# Side-chain chemistry at the interface of a minibinder and a fungal tyrosinase-family protein

The site considered here, on a tyrosinase C-terminal domain-containing protein from Agaricomycetes, mixes aromatic rings and methionines with charged and small polar side chains. A binder must cover the nonpolar surfaces while compensating any polar group that it withdraws from water. The starting design, an 89-residue minibinder, meets this surface mainly through its first two helices.

Target sequence, possibly a single domain of the protein: MTEFIDWTVRIRINKYELDGSFSVLVFLGDIPDDPAEWRSSPNYVGAHRAFVSGGYGDHRGDPDAITEGFVHLNSTIAAKSGLSSFDPKEVVPYLKRELGWRIQKANRSPVDAGDVPSLQIVVIATPMRMNEGEPFPEPCGDPKHHHEITSGRAGGYLE

Starting binder sequence: MSEFELYDKLSELYNFYDSTQFKFRWVELKLKDEKKKKEVYKSMKEIRNFLDSIELDMAEGADKKELKKRLNIAKKKAEKFEKDVKKLI

A model of the two together, with the target as the first chain:
């Protein structure tokens, strides 16, 4: 039996806010200045994508259009951080320094996170247990929100 | 194939890919074969890049017949990836 903490980024955003399809890209470490380099960066972890087809009429500003995605961080933390564990005492300072995000339209043009009021990115730590003979871990405690990691940043947690 | 159908198919393939890679990320914690882990990560990156290139070209107005062919190739790649991950479960 193995217990660990699963670290995820939860991304919420209005899928109609940017007049078309877009992605919220998540990084651990430095982010290239040139948007053309974002998706090839070794620091790029994963994304939440919003696909908006043109045949549905325009639902911009529809509050029911909030979409949610998750980016799992543990594999990248293990590969890049040099930390000895997934304990919040080690991981929270690391994520405060290294977690970042960018918004990119399908045509690759960048969008400032400060221009997207619906964007909310929070970090969730979930206690997990890997049981013998089971292919997937299961939660073994309540998820904990570490709002301090993104609070005060454009697109981060708002009280 | 209409523009709407192309976007729906692309979205469906991204969702299928994401579901598969999430299953791998859950299982990898107990996987001891570092060579196998590297192979799966390479496959994940290749499929993501393939889908991303379709997304970009679609946004730039590429030929719909050509995009349909590429989406069919992407589907086969995603299905192979899912089969490969299933063997590790």
């Amino acid at each position: 039996m193995t217990e660990f903490i699963d670290w995820t980024v939860r991304i919420r955003i209005n899928k109609y806010e940017l007049d078309g399809s877009f992605s919220v890209l998540v990084f651990l470490g430095d982010i290239p200045d040139d948007p053309a380099e974002w998706r090839s960066s070794p620091n790029y972890v994963g994304a939440h994508r919003a696909f908006v087809s043109g045949g549905y009429g325009d639902h911009r500003g529809d509050p029911d259009a909030i979409t949610e995605g998750f980016v799992h961080l543990n594999s990248t933390i293990a590969a890049k951080s040099g930390l000895s564990s997934f304990d919040p005492k080690e991981v929270v300072p690391y994520l405060k320094r290294e977690l970042g995000w960018r918004i990119q339209k399908a045509n690759r043009s960048p969008v400032d996170a400060g221009d997207v009021p619906s964007l909310q990115i929070v970090v969730i730590a979930t206690p997990m247990r890997m049981n013998e003979g089971e292919p997937f871990p299961e939660p073994c405690g309540d998820p904990k929100h570490h709002h301090e990691i993104t609070s005060g940043r454009a697109g981060g947690y708002l009280e | 194939m209409s523009e709407f159908e192309l976007y729906d198919k692309l979205s469906e393939l991204y969702n299928f890919y994401d579901s598969t890679q999430f299953k791998f990320r859950w299982v990898e914690l107990k996987l001891k074969d570092e060579k196998k882990k590297k192979e799966v990560y390479k496959s994940m990156k290749e499929i993501r890049n393939f889908l991303d290139s379709i997304e970009l070209d679609m946004a730039e107005g590429a030929d719909k017949k050509e995009l349909k062919k590429r989406l069919n190739i992407a589907k086969k790649k995603a299905e192979k990836f899912e089969k490969d991950v299933k063997k590790l479960i």

Each design makes a change to the baseline, the best design up to that point, and is compared with it. All structures and effects on binding come from calculation rather than experiment.

## 1. p.Tyr7Trp

Binder Tyr7, in the first helix, only grazes target Ser21. Tryptophan in its place is predicted to improve binding, and this design becomes the baseline.

Trp7 lies against target Ser21, Phe51, Val52, Ser53 and Ala106. Elsewhere, binder Glu55 gains contact with target Phe51, while binder Trp26 loses contact with target His72. The larger indole ring probably fills space between the target's loops that tyrosine leaves open.

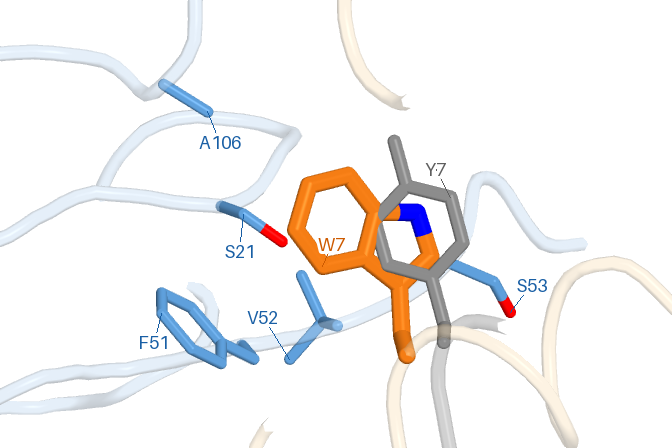
The p.Tyr7Trp change, with the old side chain in gray, the new one in orange, and target Ser21, Phe51, Val52, Ser53 and Ala106 in blue. These views use one predicted model apiece and draw its polar contacts as dashes; some don't hold up in repeat predictions, and the text doesn't count them.

## 2. p.Leu56Tyr

In the second helix, binder Leu56 rests against target Asn107 and Arg108. With tyrosine here, predicted binding is essentially unchanged, and leucine stays.

The ring meets the same loop residues, while binder Trp26 loses contact with target Phe4 and Asp6. The added bulk and hydroxyl appear to find no new partner.

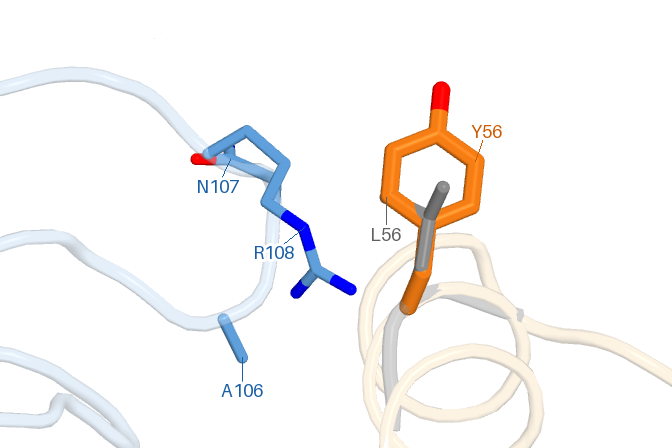
The p.Leu56Tyr change beside target Ala106, Asn107 and Arg108.

## 3. p.Glu55Asp

Binder Glu55, in the second helix, forms salt bridges with target Arg39 and Arg108 and lies against Phe51 and Ala106. Shortening it to aspartate is predicted to destabilize the complex severely, so the baseline stands.

The variant cannot be placed reliably on the target, leaving its contacts unknown. Aspartate keeps the charge but has one less methylene, which suggests that the carboxylate needs glutamate's reach to engage the arginines.

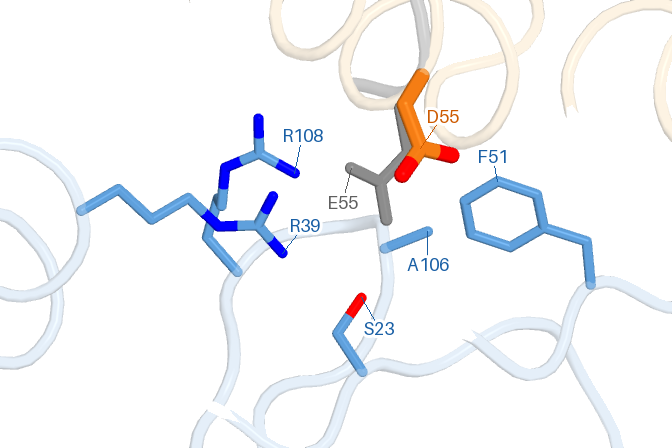
The p.Glu55Asp change, superimposed on the baseline pose, with target Ser23, Arg39, Phe51, Ala106 and Arg108.

## 4. p.Arg48Gln

Binder Arg48, also in the second helix, leans on target Tyr44. Glutamine leaves the predicted stability of the complex about the same and is not adopted.

Gln48 gives up the tyrosine contact and only brushes target Arg49. Neither that contact nor the positive charge seems to make much net contribution.

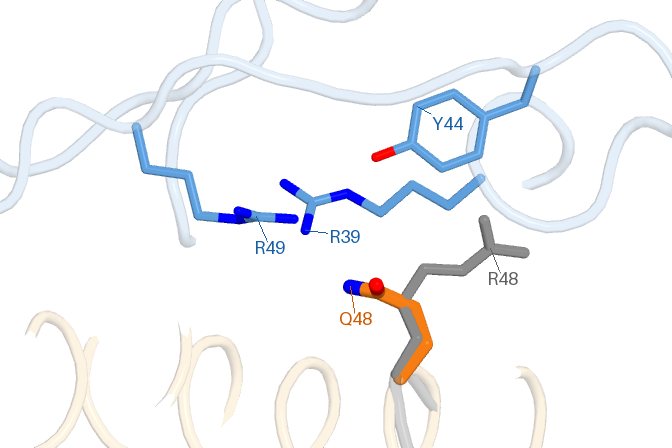
The p.Arg48Gln change near target Arg39, Tyr44 and Arg49.

## 5. p.Phe22Asn

Binder Phe22, in the first helix, sits against His72 on a target strand. Predicted binding is stronger with asparagine, which joins Trp7 in the baseline.

Asn22 makes only marginal contact with the histidine, and binder Lys23 loses its contact with target Phe136. These losses do not explain the gain. A small polar side chain may suit the surroundings of the histidine better than a phenyl ring, or leave its neighbours more room.

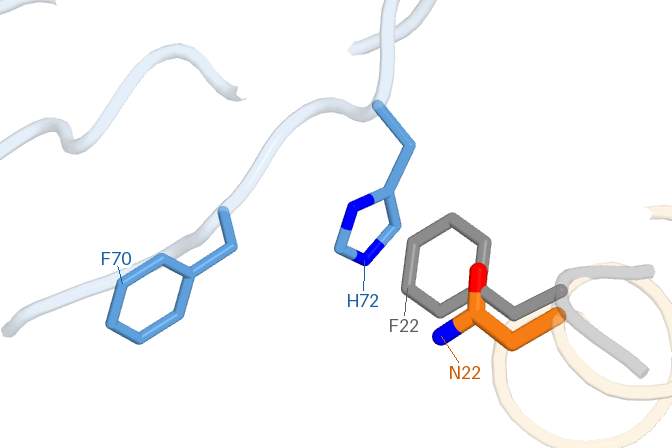
The p.Phe22Asn change beside target Phe70 and His72.

## 6. p.Glu55Arg

This change puts a positive side chain where binder Glu55 pairs with target Arg39 and Arg108 and touches Phe51 and Ala106. It is predicted to impair binding greatly, and glutamate is retained.

No dependable bound arrangement emerges for this design. The likely cause is electrostatic, since attraction to the target arginines would give way to repulsion. Together with the aspartate result, this suggests that both charge and reach matter.

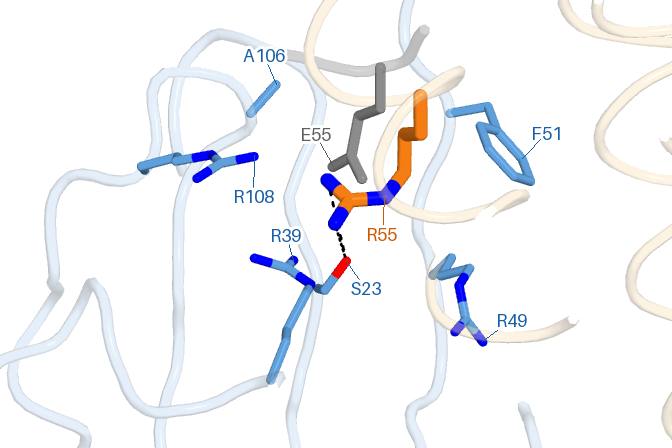
The p.Glu55Arg change among target Ser23, Arg39, Arg49, Phe51, Ala106 and Arg108.

## 7. p.Phe4Tyr

Near the start of the first helix, binder Phe4 contacts target Ser53. Tyrosine makes no appreciable difference to predicted binding, and the baseline keeps phenylalanine.

Tyr4 rests on the same serine. Its hydroxyl gains no hydrogen bond to the target, which may be why the rings are interchangeable.

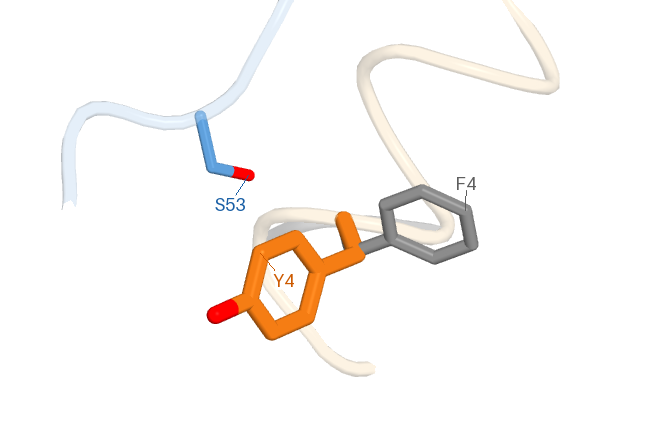
The p.Phe4Tyr change next to target Ser53.

## 8. p.Leu56Trp

Tryptophan replaces binder Leu56, which lies along target Asn107 and Arg108. The complex is predicted to be about as stable as before, so the change is set aside.

Trp56 has the same partners as leucine. In contrast to position 7, this position apparently offers an indole little additional surface to cover.

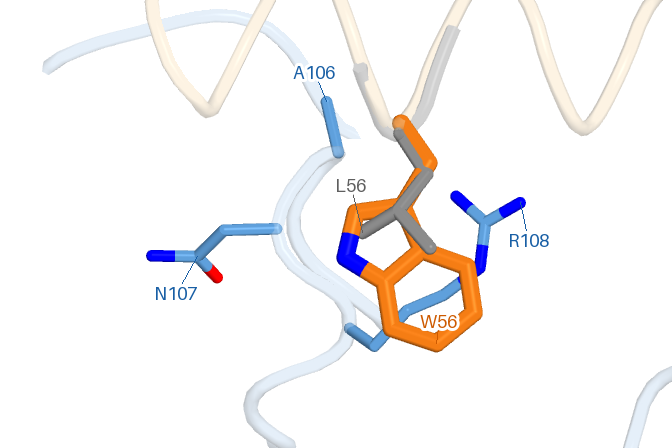
The p.Leu56Trp change alongside target Ala106, Asn107 and Arg108.

## 9. p.Trp7Phe

In the current baseline, binder Trp7 is seated against target Ser21, Phe51 and Ser53. Predicted binding is weaker with phenylalanine, and tryptophan remains.

Phe7 reaches only target Phe51, a residue that gains contact with binder Ser11 but loses it with binder Glu55. Because tyrosine and phenylalanine both fall short of tryptophan, the breadth of the ring system probably matters more than aromatic character alone.

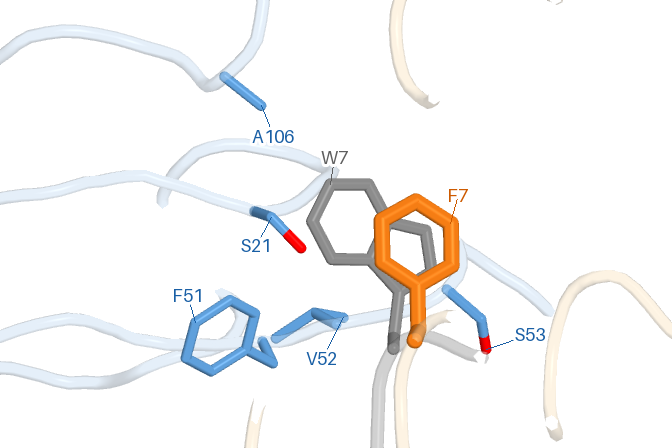
The p.Trp7Phe change with target Ser21, Phe51, Val52, Ser53 and Ala106.

## 10. p.Glu3Arg

Binder Glu3, early in the first helix, makes only glancing contact with target Ser53. Reversing its charge with arginine is neutral for predicted binding and is not carried forward.

Arg3 is just as loosely associated with the serine. Charge presumably matters little here because neither side chain engages a charged target residue.

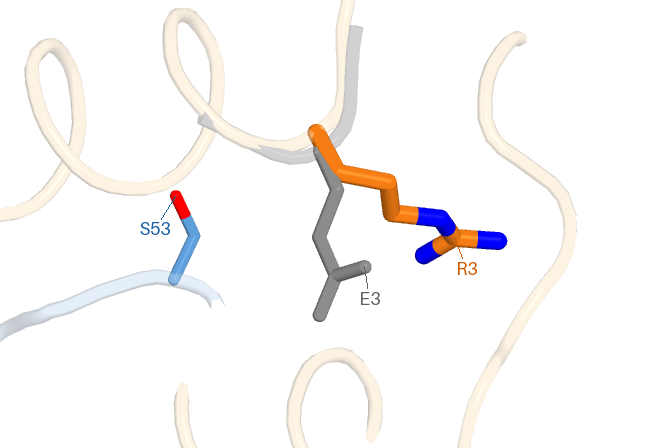
The p.Glu3Arg change near target Ser53.

## 11. p.Phe4His

Histidine brings a smaller, more polar ring to the place where binder Phe4 meets target Ser53. Predicted binding stays roughly level, and the baseline is kept.

His4 scarcely reaches the serine. That the contact can loosen without a clear penalty suggests that it contributes little.

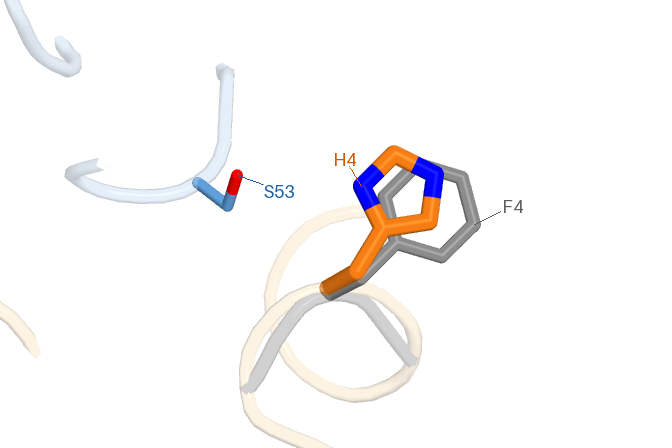
The p.Phe4His change beside target Ser53.

## 12. p.Tyr41His

Binder Tyr41, in the second helix, just skims target Ser75. Histidine is predicted neither to stabilize nor to destabilize the complex noticeably, and tyrosine stays.

His41 has no persistent partner on the target, consistent with a position at the margin of the interface.

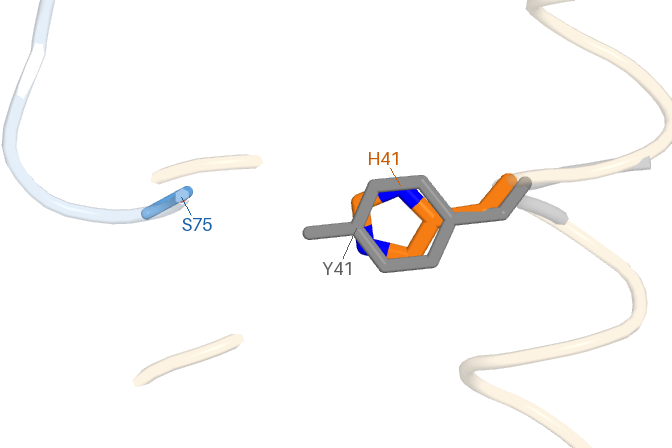
The p.Tyr41His change near target Ser75.

## 13. p.Ile89Thr

Ile89, the binder's C-terminal residue, lies in a loop and touches target Phe136. With threonine, predicted binding is much the same, and the baseline is unaltered.

The smaller, more polar Thr89 keeps no regular contact with the target. A nonpolar contact made by a chain end may be worth little, since termini are often mobile.

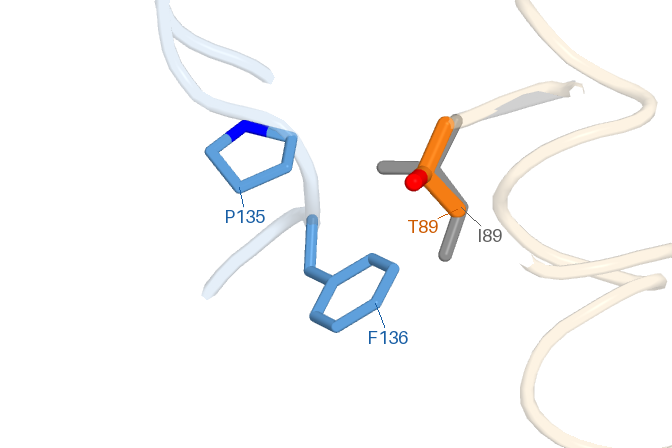
The p.Ile89Thr change with target Pro135 and Phe136.

## 14. p.Leu56Met

Flexible methionine replaces the branched binder Leu56, which adjoins target Asn107 and Arg108. The change has no clear effect on predicted binding and is not retained.

Met56 keeps only the arginine contact. With leucine, tyrosine, tryptophan and methionine performing alike, this stretch of target loop seems to demand no particular side-chain shape.

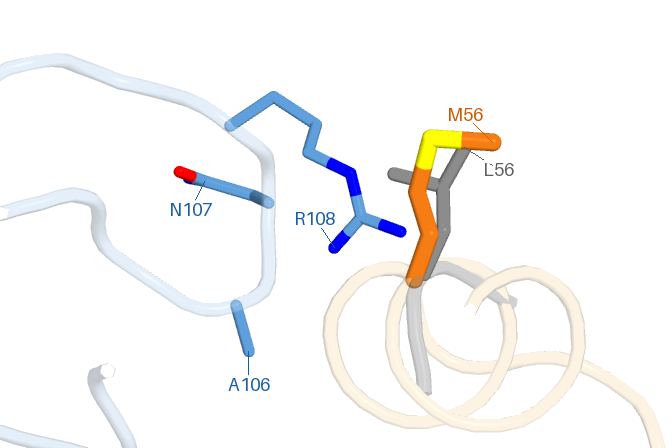
The p.Leu56Met change next to target Ala106, Asn107 and Arg108.

## 15. p.Phe4Gln

Here the ring of binder Phe4, which rests on target Ser53, gives way to an amide. Predicted binding is comparable to that of the baseline, which again keeps phenylalanine.

Gln4 hydrogen-bonds to the backbone of target Phe51 and Ser53 and to the Ser53 side chain, and it also touches Val52. These bonds probably do little more than repay those that the same groups would otherwise make with water.

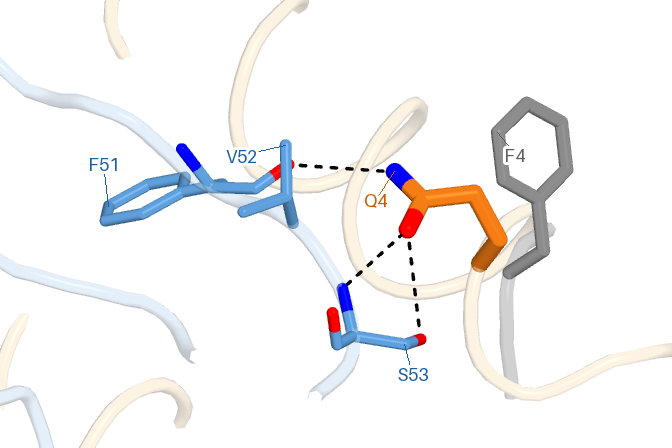
The p.Phe4Gln change alongside target Phe51, Val52 and Ser53.

## 16. p.Tyr14Glu

Binder Tyr14, midway along the first helix, lies across target Arg49 and Phe51. Glutamate leaves predicted stability about where it was and is not adopted.

Glu14 keeps both partners and adds a salt bridge to Arg49, but binder Asp18 loses its own bridge to that arginine. Binder Arg48 leaves target Tyr44 and approaches the like charge of Arg49. Meanwhile, binder Ser11 gains contact with target Phe51, and binder Asn22 hydrogen-bonds to target His72. The gains and losses plausibly cancel.

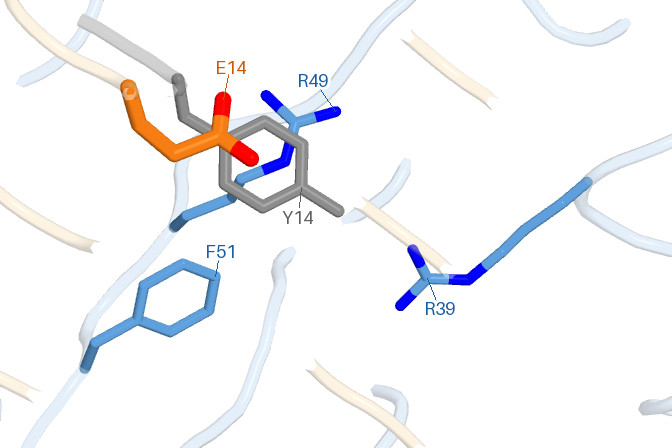
The p.Tyr14Glu change with target Arg39, Arg49 and Phe51.

## 17. p.Glu55Asp

Aspartate again replaces binder Glu55, now in a baseline containing Asn22, where the glutamate still bridges target Arg39 and Arg108 and touches Phe51 and Ala106. Predicted binding is far weaker, and the change is discarded.

The position of the bound variant is once more uncertain. The change at position 22 evidently does not make up for what is probably insufficient reach at position 55.

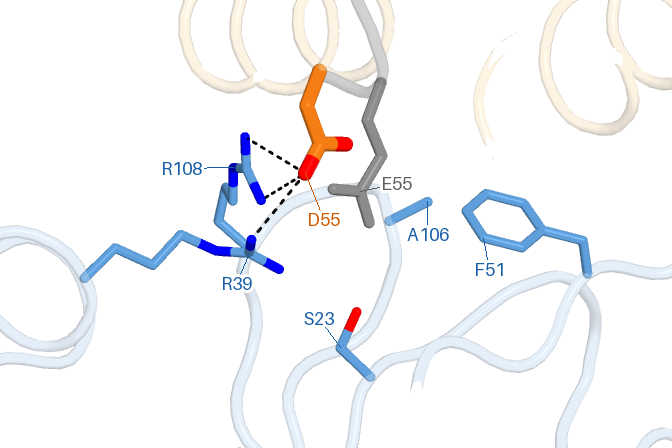
The p.Glu55Asp change among target Ser23, Arg39, Phe51, Ala106 and Arg108.

## The resulting design and the preferences of the site

The best design is p.Tyr7Trp + p.Phe22Asn. Its predicted binding is far stronger than that of the starting design, and its interface is modelled with confidence.

Final binder sequence: MSEFELWDKLSELYNFYDSTQNKFRWVELKLKDEKKKKEVYKSMKEIRNFLDSIELDMAEGADKKELKKRLNIAKKKAEKFEKDVKKLI

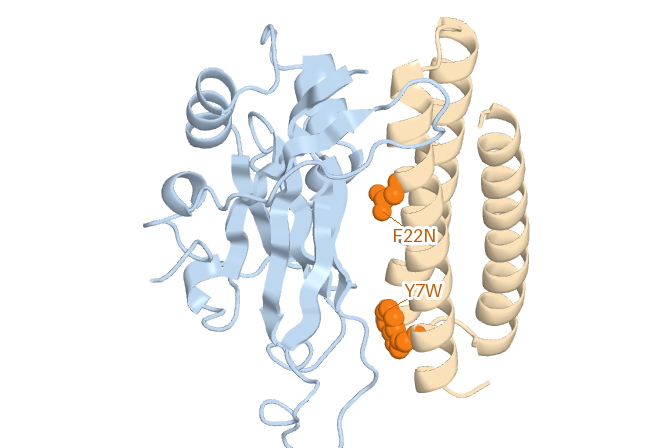
The whole final complex, with the target in pale blue, the binder in pale orange and the side chains of p.Tyr7Trp + p.Phe22Asn as orange spheres.

The predictions favor glutamate at binder position 55, apparently for an acid long enough to engage target Arg39 and Arg108. They favor the broad indole of tryptophan at position 7, against target Ser21, Phe51 and Ser53, and small, polar asparagine over phenylalanine at position 22, beside target His72.

Other modelled contacts involve positions that no design alters, so their importance is untested. Binder Trp26 and Leu29 together cover a largely nonpolar patch that includes target Phe4, Met128, Met130, Phe136 and Pro137, and binder Leu10 lies on target Phe51. Binder Asp18, Arg25 and Asp52 form salt bridges with target Arg49, Asp6 and Arg39, respectively.

Binder positions 3, 4, 14, 41, 48, 56 and 89 tolerate the replacements examined, but extra bulk, new hydrogen bonds or an exchanged salt bridge there bring no predicted benefit. What the predictions disfavor is a single ring at position 7, a return to phenylalanine at position 22 and, above all, a shortened or positively charged side chain at position 55.